The target was a nitrilase-related carbon-nitrogen hydrolase from an unclassified Psychrobacter, and the sequence used may represent a single domain of the protein. The site of interest spanned two helical segments and the loops and strands beside them. The binder was an antibody Fv, with its VH and VL chains each numbered sequentially.

Target sequence: MNDQANKPHLITAAIQMNSQQDIEKNLAAIKAAISDASHQGAHLVVLPENCCSMGEQFATAERFDALSATIANYASTYGVYVLAGSLPCPYRPDGVIVPDGRLRQVSQLFAPDGTRVHAMTKFTYSRRR

Starting Fv: VH: EVQLVESGGGLVQPGGSLRLSCAASGFTVSNYHIHWVRQAPGKGLEWVGLIRDLLGLTIYDPKFQDRATISADNSKNTAYLQMNSLRAEDTAVYYCARGSATELSYWGQGTLVTVSS VL: DIQMTQSPSSLSASVGDRVTITCRASRDVDYDLNWYQQKPGKAPKVLIYYTDRLQEGVPSRFSGSGSGTDYTLTISSLQPEDFATYYCLQSYEKPNTFGQGTKVEIK

This is the structural model for those sequences.
Amino acid sequence: MNDQANKPHLITAAIQMNSQQDIEKNLAAIKAAISDASHQGAHLVVLPENCCSMGEQFATAERFDALSATIANYASTYGVYVLAGSLPCPYRPDGVIVPDGRLRQVSQLFAPDGTRVHAMTKFTYSRRR
Amino acid sequence: EVQLVESGGGLVQPGGSLRLSCAASGFTVSNYHIHWVRQAPGKGLEWVGLIRDLLGLTIYDPKFQDRATISADNSKNTAYLQMNSLRAEDTAVYYCARGSATELSYWGQGTLVTVSS
Amino acid sequence: DIQMTQSPSSLSASVGDRVTITCRASRDVDYDLNWYQQKPGKAPKVLIYYTDRLQEGVPSRFSGSGSGTDYTLTISSLQPEDFATYYCLQSYEKPNTFGQGTKVEIK
Repeated sequence: MNDQANKPHLITAAIQMNSQQDIEKNLAAIKAAISDASHQGAHLVVLPENCCSMGEQFATAERFDALSATIANYASTYGVYVLAGSLPCPYRPDGVIVPDGRLRQVSQLFAPDGTRVHAMTKFTYSRRR
Repeated sequence: EVQLVESGGGLVQPGGSLRLSCAASGFTVSNYHIHWVRQAPGKGLEWVGLIRDLLGLTIYDPKFQDRATISADNSKNTAYLQMNSLRAEDTAVYYCARGSATELSYWGQGTLVTVSS
Repeated sequence: DIQMTQSPSSLSASVGDRVTITCRASRDVDYDLNWYQQKPGKAPKVLIYYTDRLQEGVPSRFSGSGSGTDYTLTISSLQPEDFATYYCLQSYEKPNTFGQGTKVEIK
């Protein structure tokens, strides 16, 4: 009897996308991609860095909380883990907004119930002169 | 070939309990969302709940949550629906289905539960 | 809970007719809308998922469209095997909820 036919397997989908400047179009693409990955049986969906916008870092950072909540809702709708590769974050790790305009690129892991189970700073930067 | 076979239906008295089985073949039950859906005679479809066992996820329609338990046994490649405190309105064909959290792609044939004195 | 209302509840049509079935959600379901076909004595079968994506093996005469609260299943040229009951399902918010069904009968 072949027991390997019944073994659980973790299925990961890594999403490739060409992020645009329009945040709402990027969110629609992210949702459709998570839907497709879930349809194919994925347990974890990995989104690229700057998945919500490539060229609008400070405008994107103003929406960090709303964008994070939207991706968390996608994780719960499709019942999968979602790793958001990075989003620009205007908060220090203690949650305080830094008034000098510095940003962090933050990676976030959302569970299938929509809770954020991990967050990690990738790097910090300032607005160019 | 992906198959699901429900069993465990039959006649039950009001207030009774039973456990329905969803035996899977052609795939590992813990890797997918397994849904339970019921259909009263001559009526429409009603979603009961789902399990994604590998992820530790179980979700119920709140109307069933106090009296239904969905579980899986990976050694038997089988999902279960336990129903307690059965009423006449629980009379239905019960289906299990494999899918994602959002769509139900493969369905079993159904098993009839009749709740009657 | 999100309530789904299908229209019409039943219809009669001839082979070759274009048939349109609609679902209206009580709240926005943001494309998480599926269509199922069920023949008497049989389990349902998925036709369309995510509003307009055709399940593998389903004939191309079936199509879906819609957004927000209003979604449509279209059969472009009805065939004899299409006489069945059709259900929509929203999966945007748990519990998932079905519409009440639309019975398509031969005229």

In the starting complex, VH CDR-H1 lay along the target's N-terminal loop from Ala5 to His9, and CDR-H2 covered His43, Tyr81 and Pro112. CDR-H3 and VL faced the helices, one running through Lys31 and His39 and the other bearing Thr77 and Tyr78. All structures were computed, and every effect came from comparing predicted interfaces rather than from measurement. Each design was built on the best one so far, termed the current lead, and judged against it.

VH T102I, in CDR-H3, decreased predicted affinity. Thr102 had rested against Thr77 and Tyr78 of the target, whereas the variant could not be placed with confidence. Isoleucine keeps the branched shape of threonine but is larger and lacks its hydroxyl, so a small, partly polar residue may have fitted this spot better. The replacement was discarded.

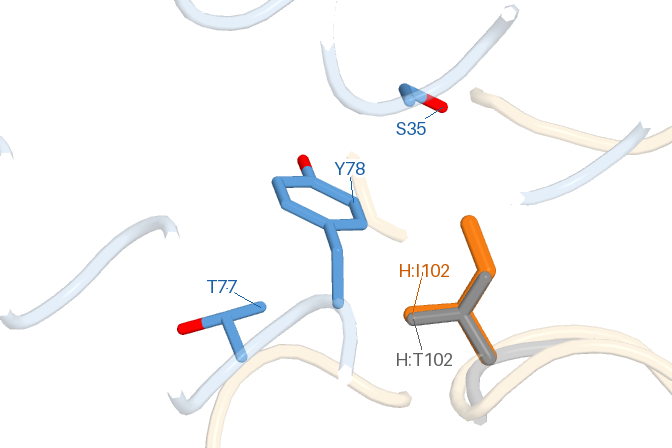
VH T102I beside target Ser35, Thr77 and Tyr78, with the old side chain in gray, the new one in orange and target residues in blue. Each close-up shows one of several predicted models, with close polar atoms joined by dashes; the text follows the consensus of the predictions, so the two can differ.

VH E103D, also in CDR-H3, left computed binding essentially unchanged. Like the glutamate, the shorter aspartate lay against target His39 and hydrogen-bonded to it, suggesting that either carboxylate could serve. VL Asp30 gained a salt bridge to target Lys31, while CDR-H1 lost some contact with the N-terminal loop. The starting Fv remained the current lead.

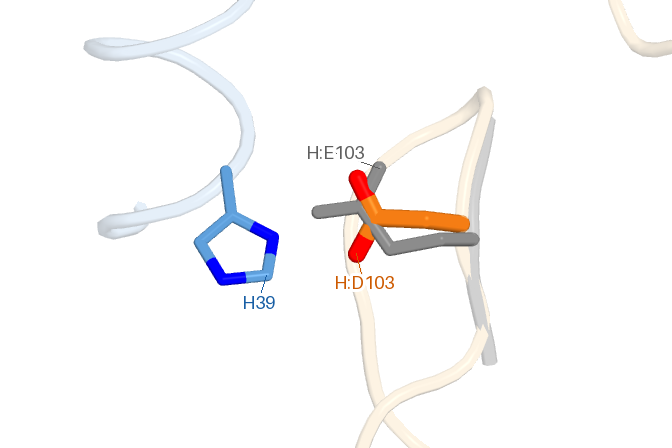
VH E103D beside target His39.

VL R53Y, in CDR-L2, was disfavored by the calculation and was not kept. Arg53 had formed a salt bridge with target Asp36, which a neutral aromatic side chain cannot reproduce. Loss of that pairing was a plausible cause, although the variant's binding mode was too uncertain to confirm it.

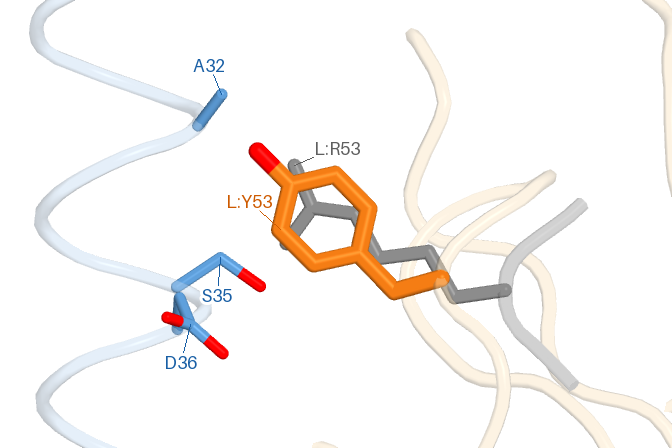
VL R53Y near target Ala32, Ser35 and Asp36.

VH Y32F + VL Y92N increased predicted affinity and became the current lead. In CDR-H1, Tyr32 had only grazed target Gly41, whereas phenylalanine, lacking the hydroxyl, settled against it. In CDR-L3, residue 92 hydrogen-bonded to target Thr77 through its own backbone, and this bond survived the change to asparagine. The comparison could not apportion the gain between the two replacements.

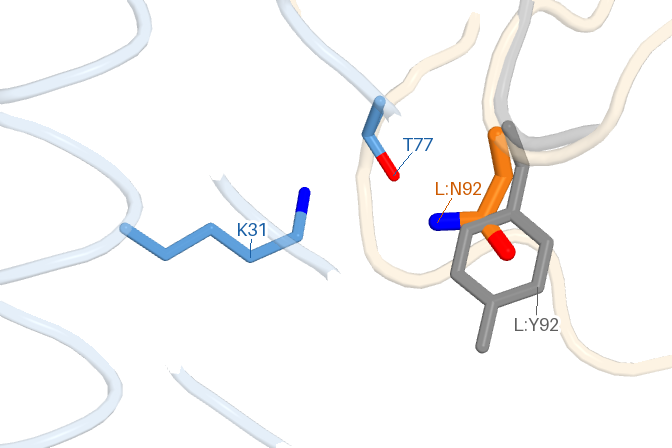
VL Y92N near target Lys31 and Thr77.

On this new background, VH E103D was again predicted to be tolerated, with no benefit. Aspartate preserved both the hydrogen bond and the close contact with target His39, reinforcing the view that the acidic group mattered more than its exact reach. Glu103 was retained.

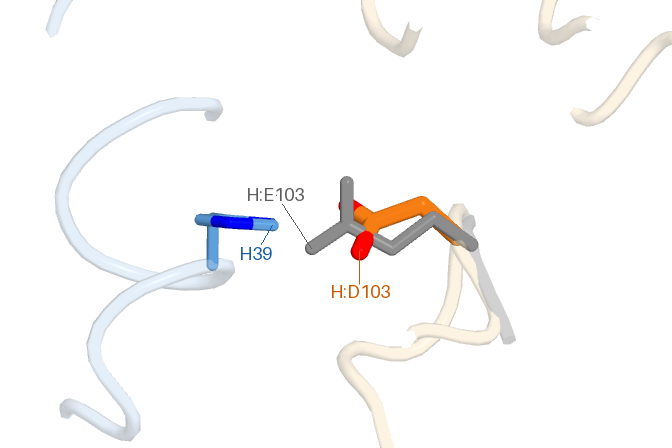
VH E103D and target His39 on the updated background.

The reversion VH F32Y made no appreciable difference to computed binding. The restored tyrosine had no persistent contact with the target, so the fit of Phe32 against target Gly41 appeared to contribute little. This pointed indirectly to VL Y92N as the source of the earlier gain, although its contacts offered no explanation. The current lead kept Phe32.

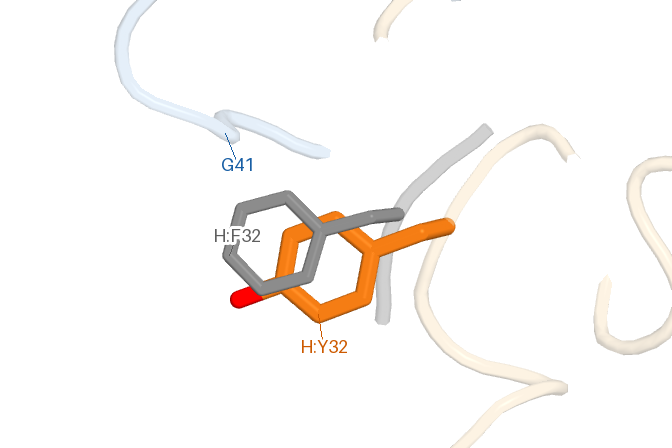
VH F32Y beside target Gly41.

VH L57N, in CDR-H2, was predicted to be advantageous and was carried forward. Leu57 had leaned on target Pro112, whereas the polar asparagine made no lasting contact. Nearby, VH Arg52 gave up its hydrogen bonds to target His43 and the Gly41 backbone, and VH Asp53 moved against His43. With more contacts lost than gained, these changes did not readily explain the improvement.

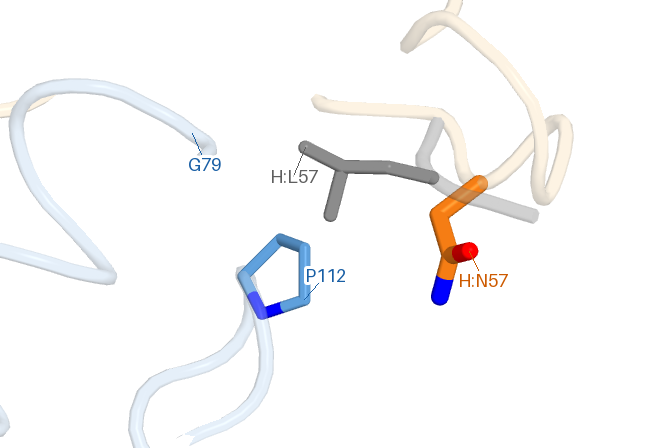
VH L57N near target Gly79 and Pro112.

Computed binding went down sharply with VL D32Y + Y50S, which was rejected. In CDR-L1, Asp32 had formed a salt bridge with target Lys31 and a hydrogen bond with Tyr78, while Tyr50 of CDR-L2 had covered target Ala32 and Ser35. No reliable arrangement of the variant complex emerged. One replacement exchanged a charge for bulk and the other removed an aromatic surface, and either or both could have been responsible.

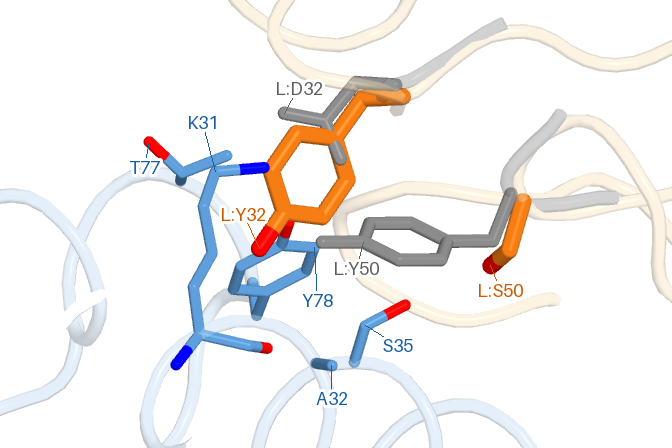
VL D32Y + Y50S, superimposed on the current lead's pose, with target Lys31, Ala32, Ser35, Thr77 and Tyr78.

VH R52N, in CDR-H2, was superior by the score and became the current lead. By this stage Arg52 only brushed target Gly79 and Pro112, and asparagine was similarly marginal, just reaching His43. The gains lay with its neighbors: VH His33 formed a hydrogen bond to the target Gly79 backbone, VH Leu54 met target Leu10, and VH Leu55 lay against His43. VH Asp53 left His43, and VL Tyr50 left target Ala32. Removing a long, charged and largely unpartnered side chain may have allowed the surrounding loops to seat more closely.

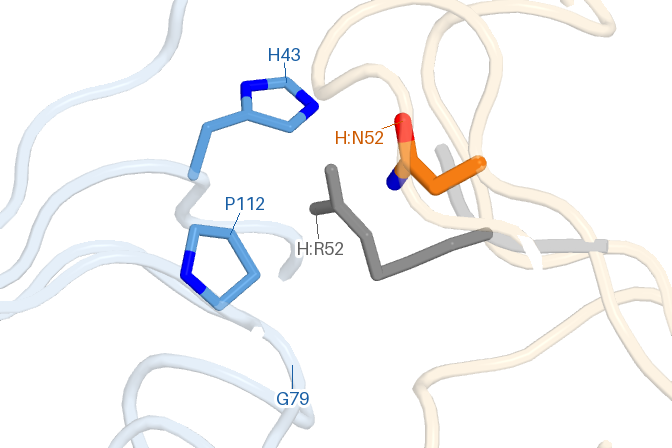
VH R52N among target His43, Gly79 and Pro112.

VH L55N + VL K94L was predicted to be severely damaging and was dropped. Leu55 in CDR-H2 had occupied a patch formed by target His43, Tyr81 and Pro112, whose rings suit a nonpolar partner, but asparagine kept only a faint contact with Pro112. Lys94 in CDR-L3 had donated a hydrogen bond to the target Thr77 backbone, which a leucine side chain cannot do. The recently gained contacts of VH His33 and Leu54 also disappeared, and new VL contacts along the Lys31 helix did not compensate. The share of each replacement remained unresolved.

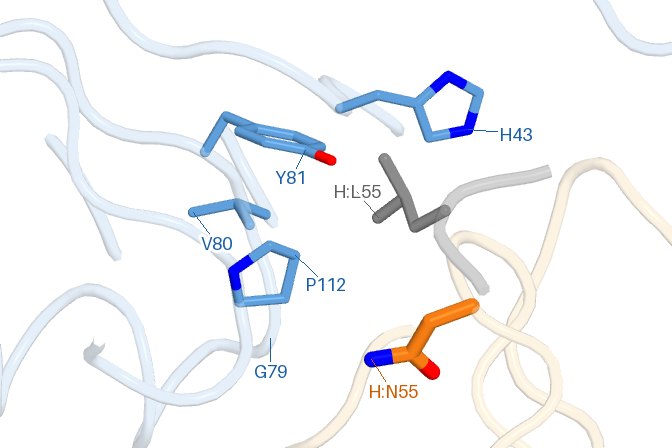
VH L55N near target His43, Gly79, Val80, Tyr81 and Pro112.

Predicted affinity also decreased steeply with VH N52T + VL S91Q, leaving the current lead in place. Neither position had much direct contact: threonine lost the slight approach of Asn52 to target His43, and glutamine, like serine, only skimmed target Thr77 from CDR-L3. However, VH His33 lost its hold on target Gly79, and VH Thr28 separated from Pro8. The effect was therefore probably indirect, with a branched residue at VH 52, a larger one at VL 91, or both disturbing the binding loops.

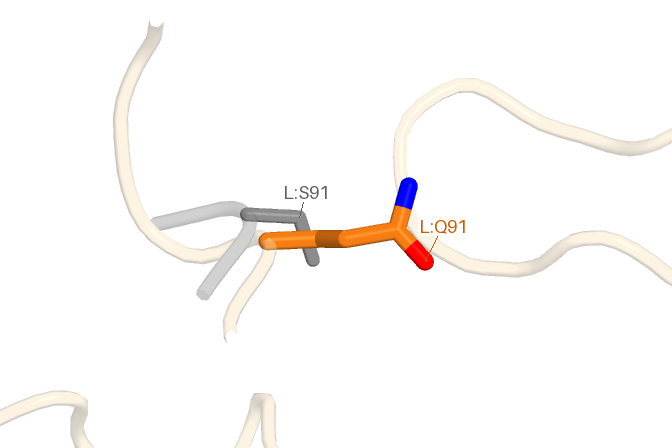
VL S91Q, with no target residue near enough to be drawn.

VH F27L, in CDR-H1, was inferior by the score and was not adopted. Phe27 had made only glancing contact with target Ala5 and leucine made no consistent contact, yet the Fv shifted on the target. VH Thr28 came away from target Asn6 and Pro8, and VH Asn31 from Pro8, while VH Val29 moved onto His9, Ile11 and His43. Phenylalanine at this position commonly supports the fold of CDR-H1, so the smaller residue may have altered how the loop was presented.

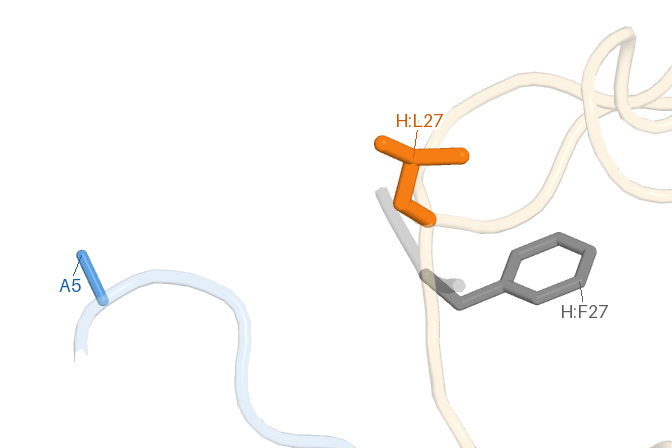
VH F27L beside target Ala5.

With VL D32L, computed binding went down. Leucine still lay against target Tyr78 but could form neither the hydrogen bond to it nor the salt bridge to Lys31. VL Asp30 paired with Lys31 instead, while VL Asn92 lost its bond to target Thr77 and VH Ser100 left target Ser38. Together with the earlier design containing D32Y, this suggested that the position needed polar chemistry as well as packing. Asp32 was retained.

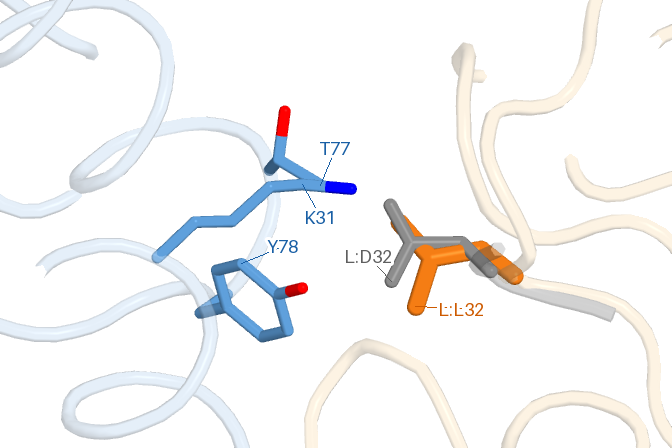
VL D32L near target Lys31, Thr77 and Tyr78.

The double reversion VH N57L + VL N92Y was neutral in the calculation, and the current lead stood. Asn57 had by then come to rest on target Pro112, and leucine contacted both Pro112 and Gly79. Tyr92 kept the backbone hydrogen bond to target Thr77. VH Leu54 gained contact with target Pro8, while VH framework residues Asn74 and Asn77 withdrew from the N-terminal loop. The earlier benefits associated with Asn57 and Asn92 may thus have depended on background, perhaps mattering less once VH Asn52 was present.

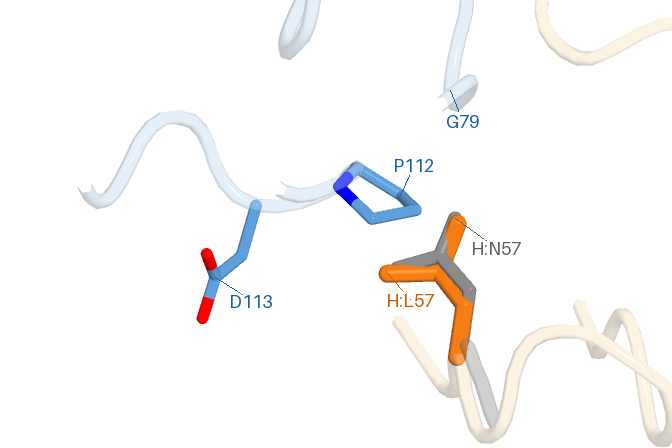
VH N57L near target Gly79, Pro112 and Asp113.

VH E103A + VL Y50V was disfavored by the calculation and was set aside. Alanine could not hydrogen-bond to target His39 and scarcely reached it, while valine kept little of the tyrosine's contact with target Ser35. VH Ser100 also separated from Ser38. Both replacements thinned the interface along the same helix, which probably accounted for the decline, but their effects were not separated.

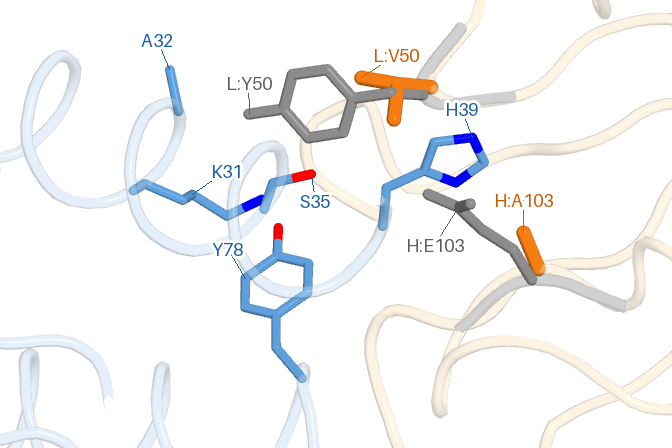
VL Y50V + VH E103A with target Lys31, Ala32, Ser35, His39 and Tyr78.

The best design overall was the one reached with VH R52N, carrying VH Y32F + R52N + L57N and VL Y92N. Its predicted affinity was much higher than that of the starting Fv, and its interface was modelled with confidence.

Final Fv: VH: EVQLVESGGGLVQPGGSLRLSCAASGFTVSNFHIHWVRQAPGKGLEWVGLINDLLGNTIYDPKFQDRATISADNSKNTAYLQMNSLRAEDTAVYYCARGSATELSYWGQGTLVTVSS VL: DIQMTQSPSSLSASVGDRVTITCRASRDVDYDLNWYQQKPGKAPKVLIYYTDRLQEGVPSRFSGSGSGTDYTLTISSLQPEDFATYYCLQSNEKPNTFGQGTKVEIK

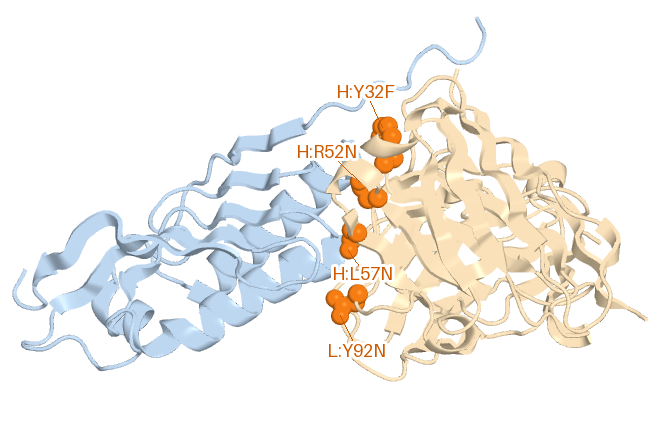
The final complex, with the target in pale blue, the Fv in pale orange and side chains that differ from the start as orange spheres.

Taken together, the predictions favored polar partners for the target's helices: aspartate at VL 32 for Lys31 and Tyr78, glutamate or aspartate at VH 103 for His39, and threonine over isoleucine at VH 102 against Thr77 and Tyr78. Arginine was preferred to tyrosine at VL 53, near target Asp36. Along the target's N-terminal loop, VH Thr28 and Asn31 supplied hydrogen bonds to the backbone, apparently supported by VH Phe27. Paired replacements suggested, less directly, keeping nonpolar VH Leu55 on target His43, Tyr81 and Pro112, aromatic VL Tyr50 on Ser35, and the VL Lys94 donor at the Thr77 backbone.

The calculations also favored asparagine over arginine at VH 52, where the shorter side chain coincided with VH His33 bonding to the target Gly79 backbone, while VH 32, VH 57 and VL 92 were more permissive. The changes they argued against were replacing polar partners with hydrophobic residues, trimming the side chains that covered the target's helices and rings, and assuming that a residue with little direct contact was free to vary.